# Interface determinants of a minibinder against S-adenosylmethionine decarboxylase proenzyme

## The starting complex

The target is S-adenosylmethionine decarboxylase proenzyme from Pseudomonadota, and the sequence shown may be one domain of it. The enzyme supplies the aminopropyl donor used in polyamine synthesis.

Target sequence: MAQPLPQITVGAEAEAVYARAEVQSVPAPVSFIRSQPQKKKSEAAIRPDDENKPKDYFVEKDGLRYAGSHLILDMWNAENLDNVEIVERALKDAVTAAGATLLHIHVHQFSGEGGISGVAVLAESHISVHTWPERGYAAFDIFMCGEAKPALAIPALKAAFRPDWVSVGEHKRGIF

Starting design, a 76-residue minibinder: NEDLRILLFVARFALEEKEENEDNKNLTDEMEEEVEELIEELEDYLDADDEDPEDVIAEARDILSDFVAKLDYVSQ

Here is the predicted structure of the unmutated complex.
Amino acid sequence: MAQPLPQITVGAEAEAVYARAEVQSVPAPVSFIRSQPQKKKSEAAIRPDDENKPKDYFVEKDGLRYAGSHLILDMWNAENLDNVEIVERALKDAVTAAGATLLHIHVHQFSGEGGISGVAVLAESHISVHTWPERGYAAFDIFMCGEAKPALAIPALKAAFRPDWVSVGEHKRGIF
Amino acid sequence: NEDLRILLFVARFALEEKEENEDNKNLTDEMEEEVEELIEELEDYLDADDEDPEDVIAEARDILSDFVAKLDYVSQ
């Protein structure tokens, strides 16, 4: 009766939109390895040269310079995935928690009690969501640059959707 | 102040999740104590309402961001 939904190699209907390349290689190749550096956090004190740093809000941490952190968040057995008001409020609370600046938000529910697709456009980039209420699954993109703290979006979202478990991947974008 | 309320909620939520996941080895007792102290400080700023919270908000985001990352990111 309670069939665990497979990790779906695919809904065939998604095939044309983002051919295999967008199908979320499970985030493992990206940030799982990157977050392994259990090196000392004090490397932030070793900034090469702040006076030459461009005012483009690039981040320098752990000896890396990059544009921002891109979190891929999967939620499983979640609730409220067909509630437009809760999704919109959760995205706004996530933005506030992260210290980002909301520029525009749009949340669209497909017909009936269908899934929701939403995006919050931020000065620091974006948060996006797509939900499958019938599967209890939600996929989030959380990309932020500058001083924003994208990890803080996660508790706000978990509180709204109450998943049984989550998977978080991180990819630092624009490393140089 | 909406930032203070959200961050206080996040701090409380994160501690509750850590307590429910006692197998997490990325978070130390000292880090939990730091968040507990932060919660008290955030509560004081919300009650007083006559102090500029800008510095405590920035501190809260730093402390909680590290805490949540160690709680939610898969550790290996």

The starting design meets the target mainly through two of its helices, helix 1 and helix 3, with a short C-terminal loop after helix 3. On helix 1, binder residues I6, F9, V10 and F13 form an apolar stripe. I6 lies against target D93, T96 and A97, while the other three cover target P155, K158 and A159. Binder E17 pairs with target K158, and binder E2 sits near target D93, an acid beside an acid.

On helix 3, the side chain of binder R61 hydrogen-bonds to the backbone of target T96 and A97 and rests on G99 and L152. Binder D62 pairs with target K149, S65 and V68 pack nearby, and D72 pairs with target K158. In the loop, binder Y73 covers target L71 and V168.

Structures and effects alike are computed, not measured: each effect comes from comparing modelled interfaces. Every mutant is built on the template, meaning the best design so far.

## Position 72 and the apolar stripe of helix 1

The first mutant, F13H/D72R, changes the middle of helix 1 and the end of helix 3. I'd call F13H/D72R a clear loser for binding the target, with a predicted effect far below the template. Binder F13 packed on target P155, K158 and A159, whereas H13 only grazes A159. At 72, a salt bridge with target K158 gives way to an arginine close to that same lysine. Two positive charges side by side probably hurt, though the loss of F13 may matter as much. The template is unchanged.

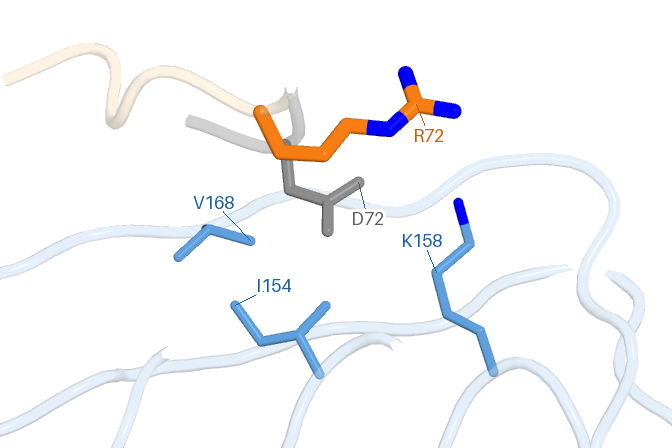
D72R near target I154, K158 and V168, with the old side chain gray, the new one orange and the target's residues blue. These views use one predicted model apiece and draw its polar contacts as dashes; a bond that most other predictions lack is treated as absent in the text.

The next mutant, I6V/D72Y, trims a side chain near the start of helix 1 and puts an aromatic one at 72. The way I see it, I6V/D72Y is a predicted gain for binding, and both replacements enter the template. Binder V6 keeps target T96 and A97 but gives up D93. Y72 trades the salt bridge for packing on target I154 and K158. With the pose shifted, binder V68 also reaches L152 and Y73 reaches A151. An aromatic ring can cover both an apolar side chain and the carbon chain of a lysine, which may explain the gain, but the two replacements are not separated.

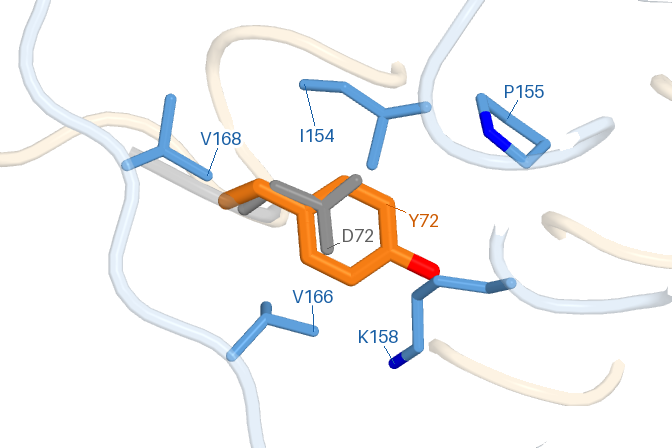
D72Y near target I154, P155, K158, V166 and V168.

## The C-terminal stretch of the binder

Mutant L64E/Q76R places an acid on helix 3 and a base at the last residue. If we introduce L64E/Q76R, what we will see is much looser predicted binding, so neither replacement is kept. Binder L64 touched target L152 only lightly, and Q76 had no steady partner. The mutant's placement on the target is too uncertain for its new contacts to be read. An acid in place of leucine beside an apolar target residue is a likely cause, but Q76R cannot be cleared.

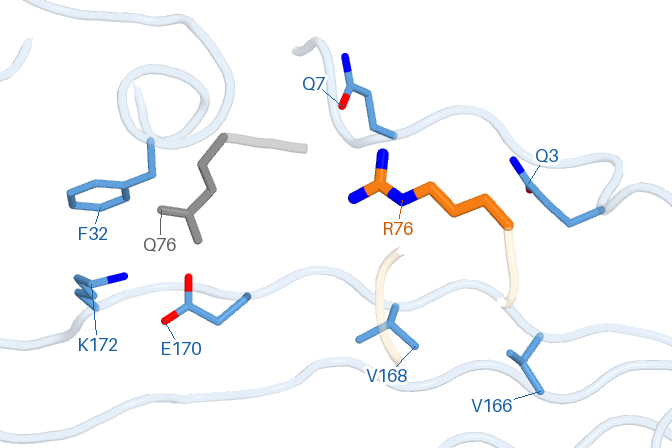
Q76R, laid onto the earlier design's pose, near target Q3, Q7, F32, V166, V168, E170 and K172.

Mutant D66E/V74P lengthens an acid on helix 3 and puts a proline in the C-terminal loop. In the modelled complex, D66E/V74P binds more favorably than the template, and both replacements are carried forward. Neither D66 nor E66 has a steady contact with the target, and P74 loses the slight touch V74 had on target V168. The contacts at these two sites therefore do not explain the gain. The pose does shift, and binder Y72 now also packs on target P155, while Y73 reaches I154 and E170.

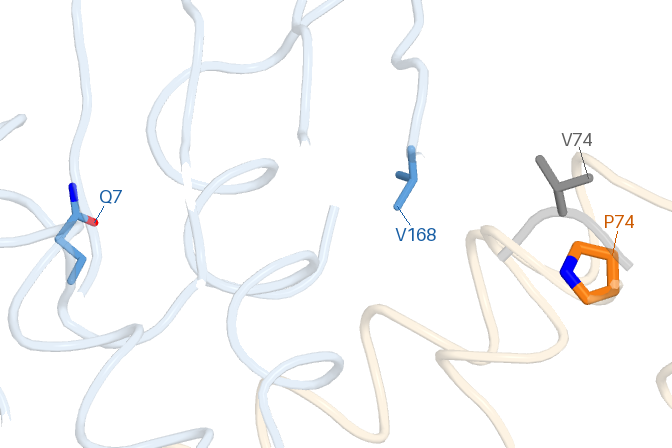
V74P near target Q7 and V168.

## The polar patch of helix 3 and its neighbors

Mutant R61D/D62E reverses the charge at 61 and lengthens the acid at 62. Benchmarked against the template, R61D/D62E is predicted to rank far lower for binding, and the template stands. E62 keeps the salt bridge with target K149. D61 finds a new one with target R34 and packs on K149, but the hydrogen bonds from R61 to the backbone of target T96 and A97 are gone, as is its packing on G99 and L152. The new charge pair probably does not repay that loss. The pose also moves, and binder Y72 leaves target P155.

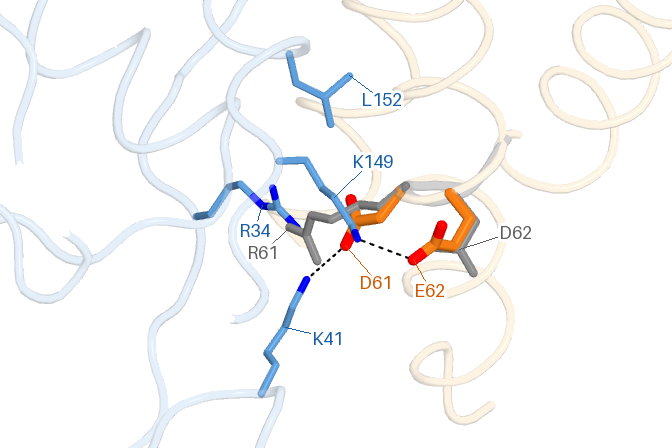
R61D and D62E near target R34, K41, K149 and L152, with the old binder laid onto the new pose.

Mutant A69D/Y73G adds an acid on helix 3 and removes the side chain of the loop tyrosine. Against the target, A69D/Y73G makes for a far worse binder by prediction, and it is dropped. Binder A69 had only a light contact with target A151, but Y73 covered L71, A151, I154, V168 and E170. The mutant has no reliable placement, so its own contacts stay unknown. Glycine has no side chain to cover that surface, which likely accounts for much of the loss, with A69D a possible contributor.

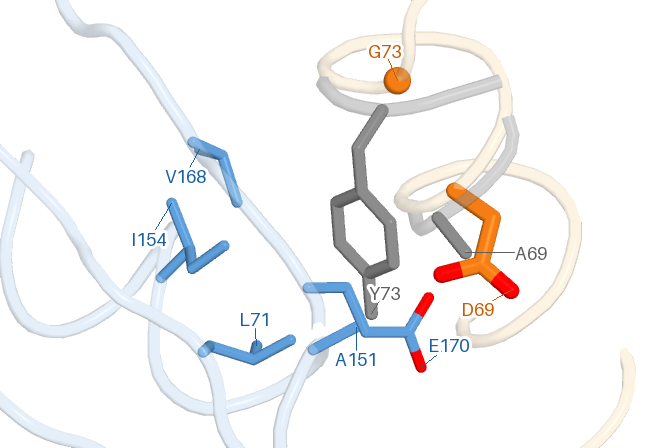
Y73G and A69D near target L71, A151, I154, V168 and E170.

Mutant L7D/R61K puts an acid on helix 1 and exchanges one base for another on helix 3. I'd call L7D/R61K a loser for binding the target, and by a wide predicted margin; the template stays. Binder L7 makes slight contact with target A97 and L152, and R61 holds the backbone of T96 and A97. The model does not settle on a pose for the mutant, so whether K61 keeps any of those bonds is open. Lysine retains the charge but has fewer groups for hydrogen bonding, and D7 adds a charge where leucine was apolar. Either could be responsible.

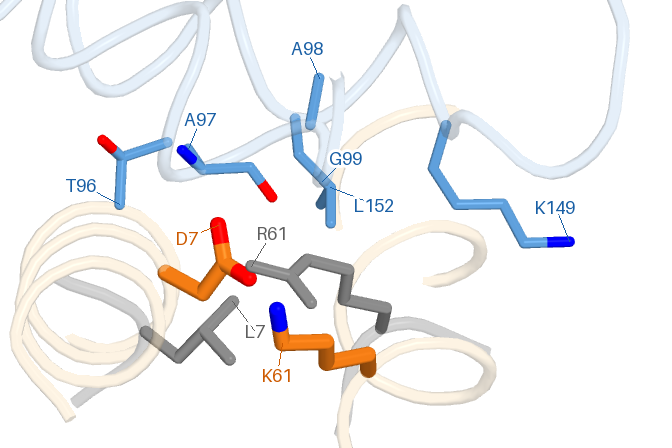
R61K and L7D, laid onto the earlier design's pose, near target T96, A97, A98, G99, K149 and L152.

Mutant L7E/E17D also puts an acid at 7, and shortens the one at 17. The way I see it, L7E/E17D is a heavy predicted loss for binding, and it is not adopted. E7 takes over the salt bridge with target K158, while D17 turns to K149. The charge pairs are thus rearranged, not lost. Elsewhere, binder R61 gives up its bond to the backbone of A97, Y72 leaves P155 and Y73 leaves A151. Swapping an apolar residue for a charged one probably forces this shift.

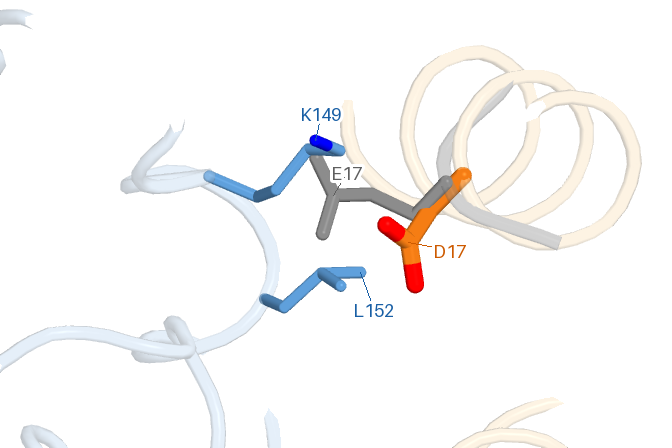
E17D near target K149 and L152, with the old binder laid onto the new pose.

## The outer face of helix 1

Mutant F9L/E16D replaces an aromatic residue with a smaller apolar one and shortens a nearby acid. If we introduce F9L/E16D, what we will see is steady predicted binding, about equal to the template, which is retained. L9 loses the contact F9 had with target A159, and binder Y72 loses P155. Position 16 touches nothing on the target before or after. The contact at 9 may therefore contribute little, unless E16D offsets its loss.

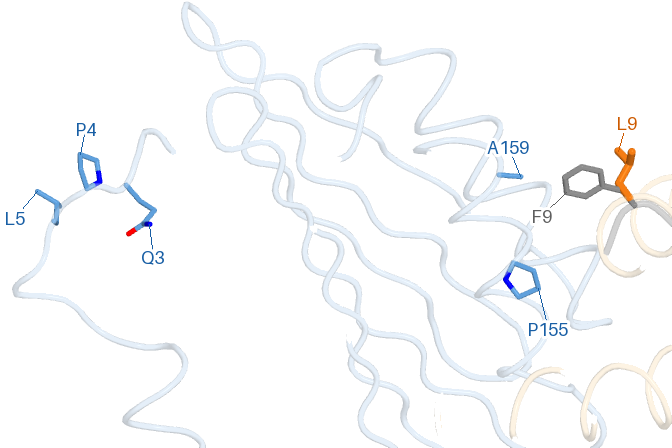
F9L near target Q3, P4, L5, P155 and A159.

Mutant V6I/E22P restores the original isoleucine at 6 and puts a proline in the loop after helix 1. In the modelled complex, V6I/E22P binds about as favorably as the template, so the template stays. I6 regains target D93 and keeps T96 and A97; position 22 has no steady contact in either form. Valine and isoleucine are both apolar and close in size, which fits the small difference.

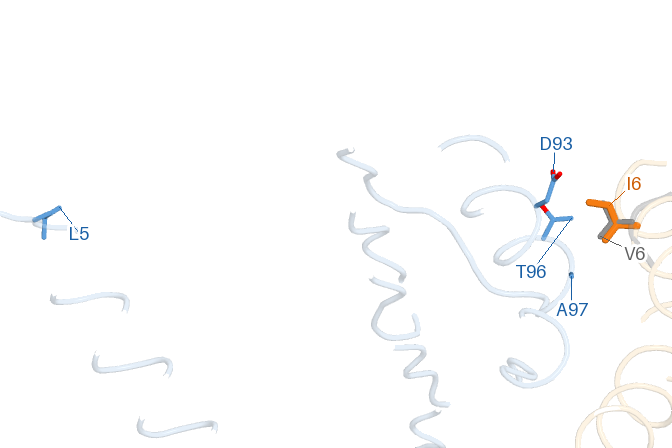
V6I near target L5, D93, T96 and A97.

## Where the two helices meet the target

Mutant V68R/Q76N puts a base in the middle of helix 3's contact face and alters the last residue. Benchmarked against the template, V68R/Q76N is predicted to rank far lower for binding, and it goes no further. Binder V68 packed on target A151, L152 and P155, while Q76 only brushed E170 and K172. No trustworthy pose emerges for the mutant. A large charged side chain is a poor match for that apolar patch, the likelier cause of the two.

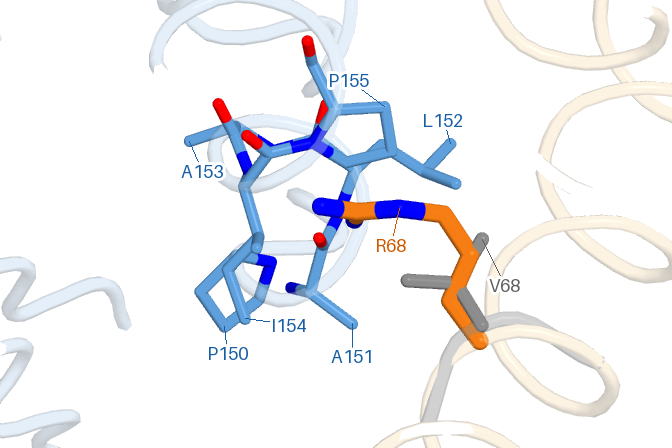
V68R, laid onto the earlier design's pose, near target P150, A151, L152, A153, I154 and P155.

Mutant F13W/D62K enlarges the aromatic residue at 13 and reverses the charge at 62. Against the target, F13W/D62K makes for a much worse binder by prediction, and the template holds. Binder F13 covered target P155, K158 and A159, and D62 paired with K149. The mutant's pose is unreliable, but K62 would bring a positive charge toward a target lysine, a probable source of repulsion. The bulk of W13 may also contribute.

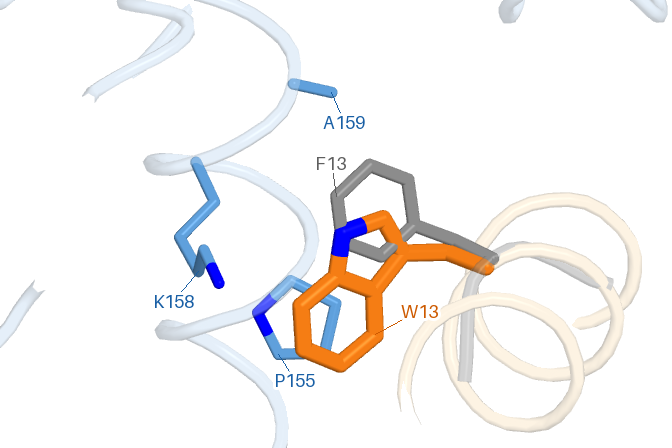
F13W, laid onto the earlier design's pose, near target P155, K158 and A159.

Mutant F9W/Y72L enlarges the side chain at 9 and removes the aromatic ring at 72. I'd call F9W/Y72L a loser for binding the target, with a large predicted drop, and neither replacement is kept. W9 adds target P155 to A159, yet L72 keeps only I154, giving up P155 and K158. Binder Y73 also leaves A151 and I154 as the pose shifts. Leucine's smaller, non-aromatic side chain probably covers less here, though W9 may share the blame.

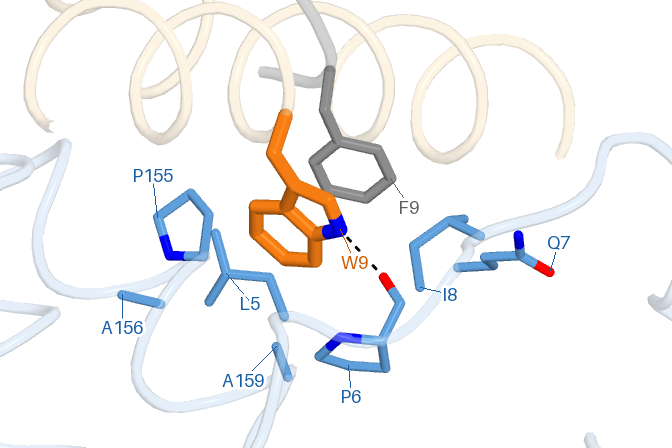
F9W near target L5, P6, Q7, I8, P155, A156 and A159.

## The aromatic pair at 72 and 73

Mutant V6D/Y72F puts an acid at 6 and removes the hydroxyl at 72. The way I see it, V6D/Y72F is a predicted loss for binding, and the template remains. D6 barely meets target T96, where V6 had packed on T96 and A97. F72 drops P155 but gains V166 and V168. Since F72 still packs well, the charge at 6 is the more likely problem. Binder F13 also loses A159, and V68 loses L152.

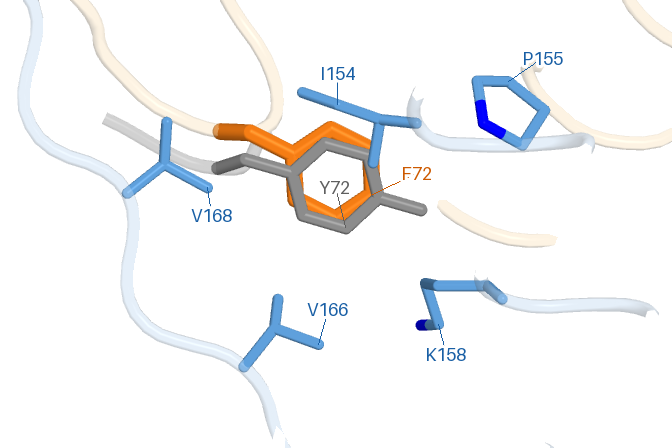
Y72F near target I154, P155, K158, V166 and V168.

Mutant F9Y/Y73W exchanges one aromatic residue for another at both positions. If we introduce F9Y/Y73W, what we will see is looser predicted binding, so the template is kept. Y9 still packs on target A159, and W73 keeps L71, A151, I154 and V168, losing only E170. These contacts barely account for the result; tryptophan's extra bulk may fit less well, but that is tentative.

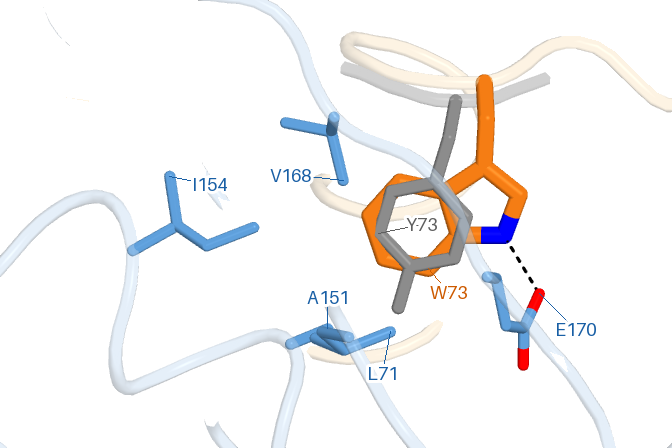
Y73W near target L71, A151, I154, V168 and E170.

Mutant E2Y/Y73H changes the start of helix 1 and the loop tyrosine. In the modelled complex, E2Y/Y73H binds less favorably than the template, and it is set aside. Y2 replaces an awkward pairing of acids with a hydrogen bond to target D93, and packs on T96. H73, however, keeps only V168 of the five target residues Y73 covered. The smaller, more polar ring probably costs more than Y2 brings.

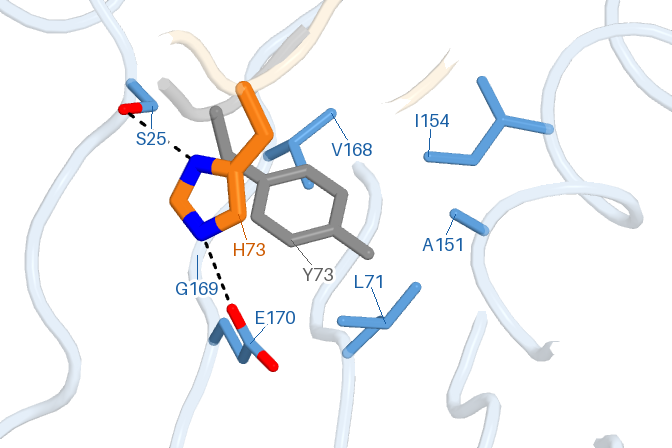
Y73H near target S25, L71, A151, I154, V168, G169 and E170.

## The final design

The best design overall is the template from D66E/V74P, which carries I6V, D66E, D72Y and V74P and is predicted to bind better than the starting design.

Final design: NEDLRVLLFVARFALEEKEENEDNKNLTDEMEEEVEELIEELEDYLDADDEDPEDVIAEARDILSEFVAKLYYPSQ

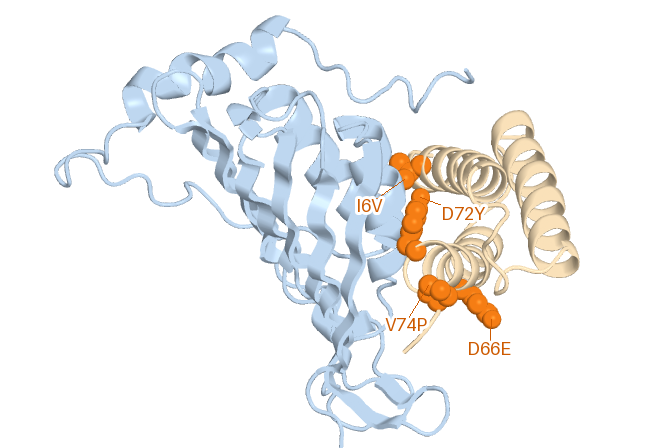
The whole final complex, with the target pale blue, the binder pale orange and the side chains that differ from the start as orange spheres.

## What this target wants from a binder

The predictions favor an apolar and aromatic surface framed by a few well-placed charges. All these lessons come from paired replacements, so each keeps some doubt.

Binder positions 72 and 73 face an apolar patch around target A151, I154, P155 and V168. Tyrosine is favored at both. At 72, arginine, leucine and phenylalanine all appear in weaker mutants; at 73, so do glycine, tryptophan and histidine.

On helix 1, position 13 favors phenylalanine, as the histidine and tryptophan mutants both fall far behind. Position 6 accepts valine or isoleucine, but probably not an acid. Position 9 appears to tolerate leucine, while tryptophan and tyrosine occur only in weaker mutants. Acids at 7 are best avoided.

On helix 3, arginine at 61 is favored for its bonds to the target's backbone, and an acid at 62 suits target K149. Position 68 should stay apolar, and charges at 64 and 69 look risky. An acid at 17 can pair with target K158, a lysine that also makes a positive charge at 72 a poor choice. The benefit of D66E/V74P is worth keeping, although its contacts do not explain it.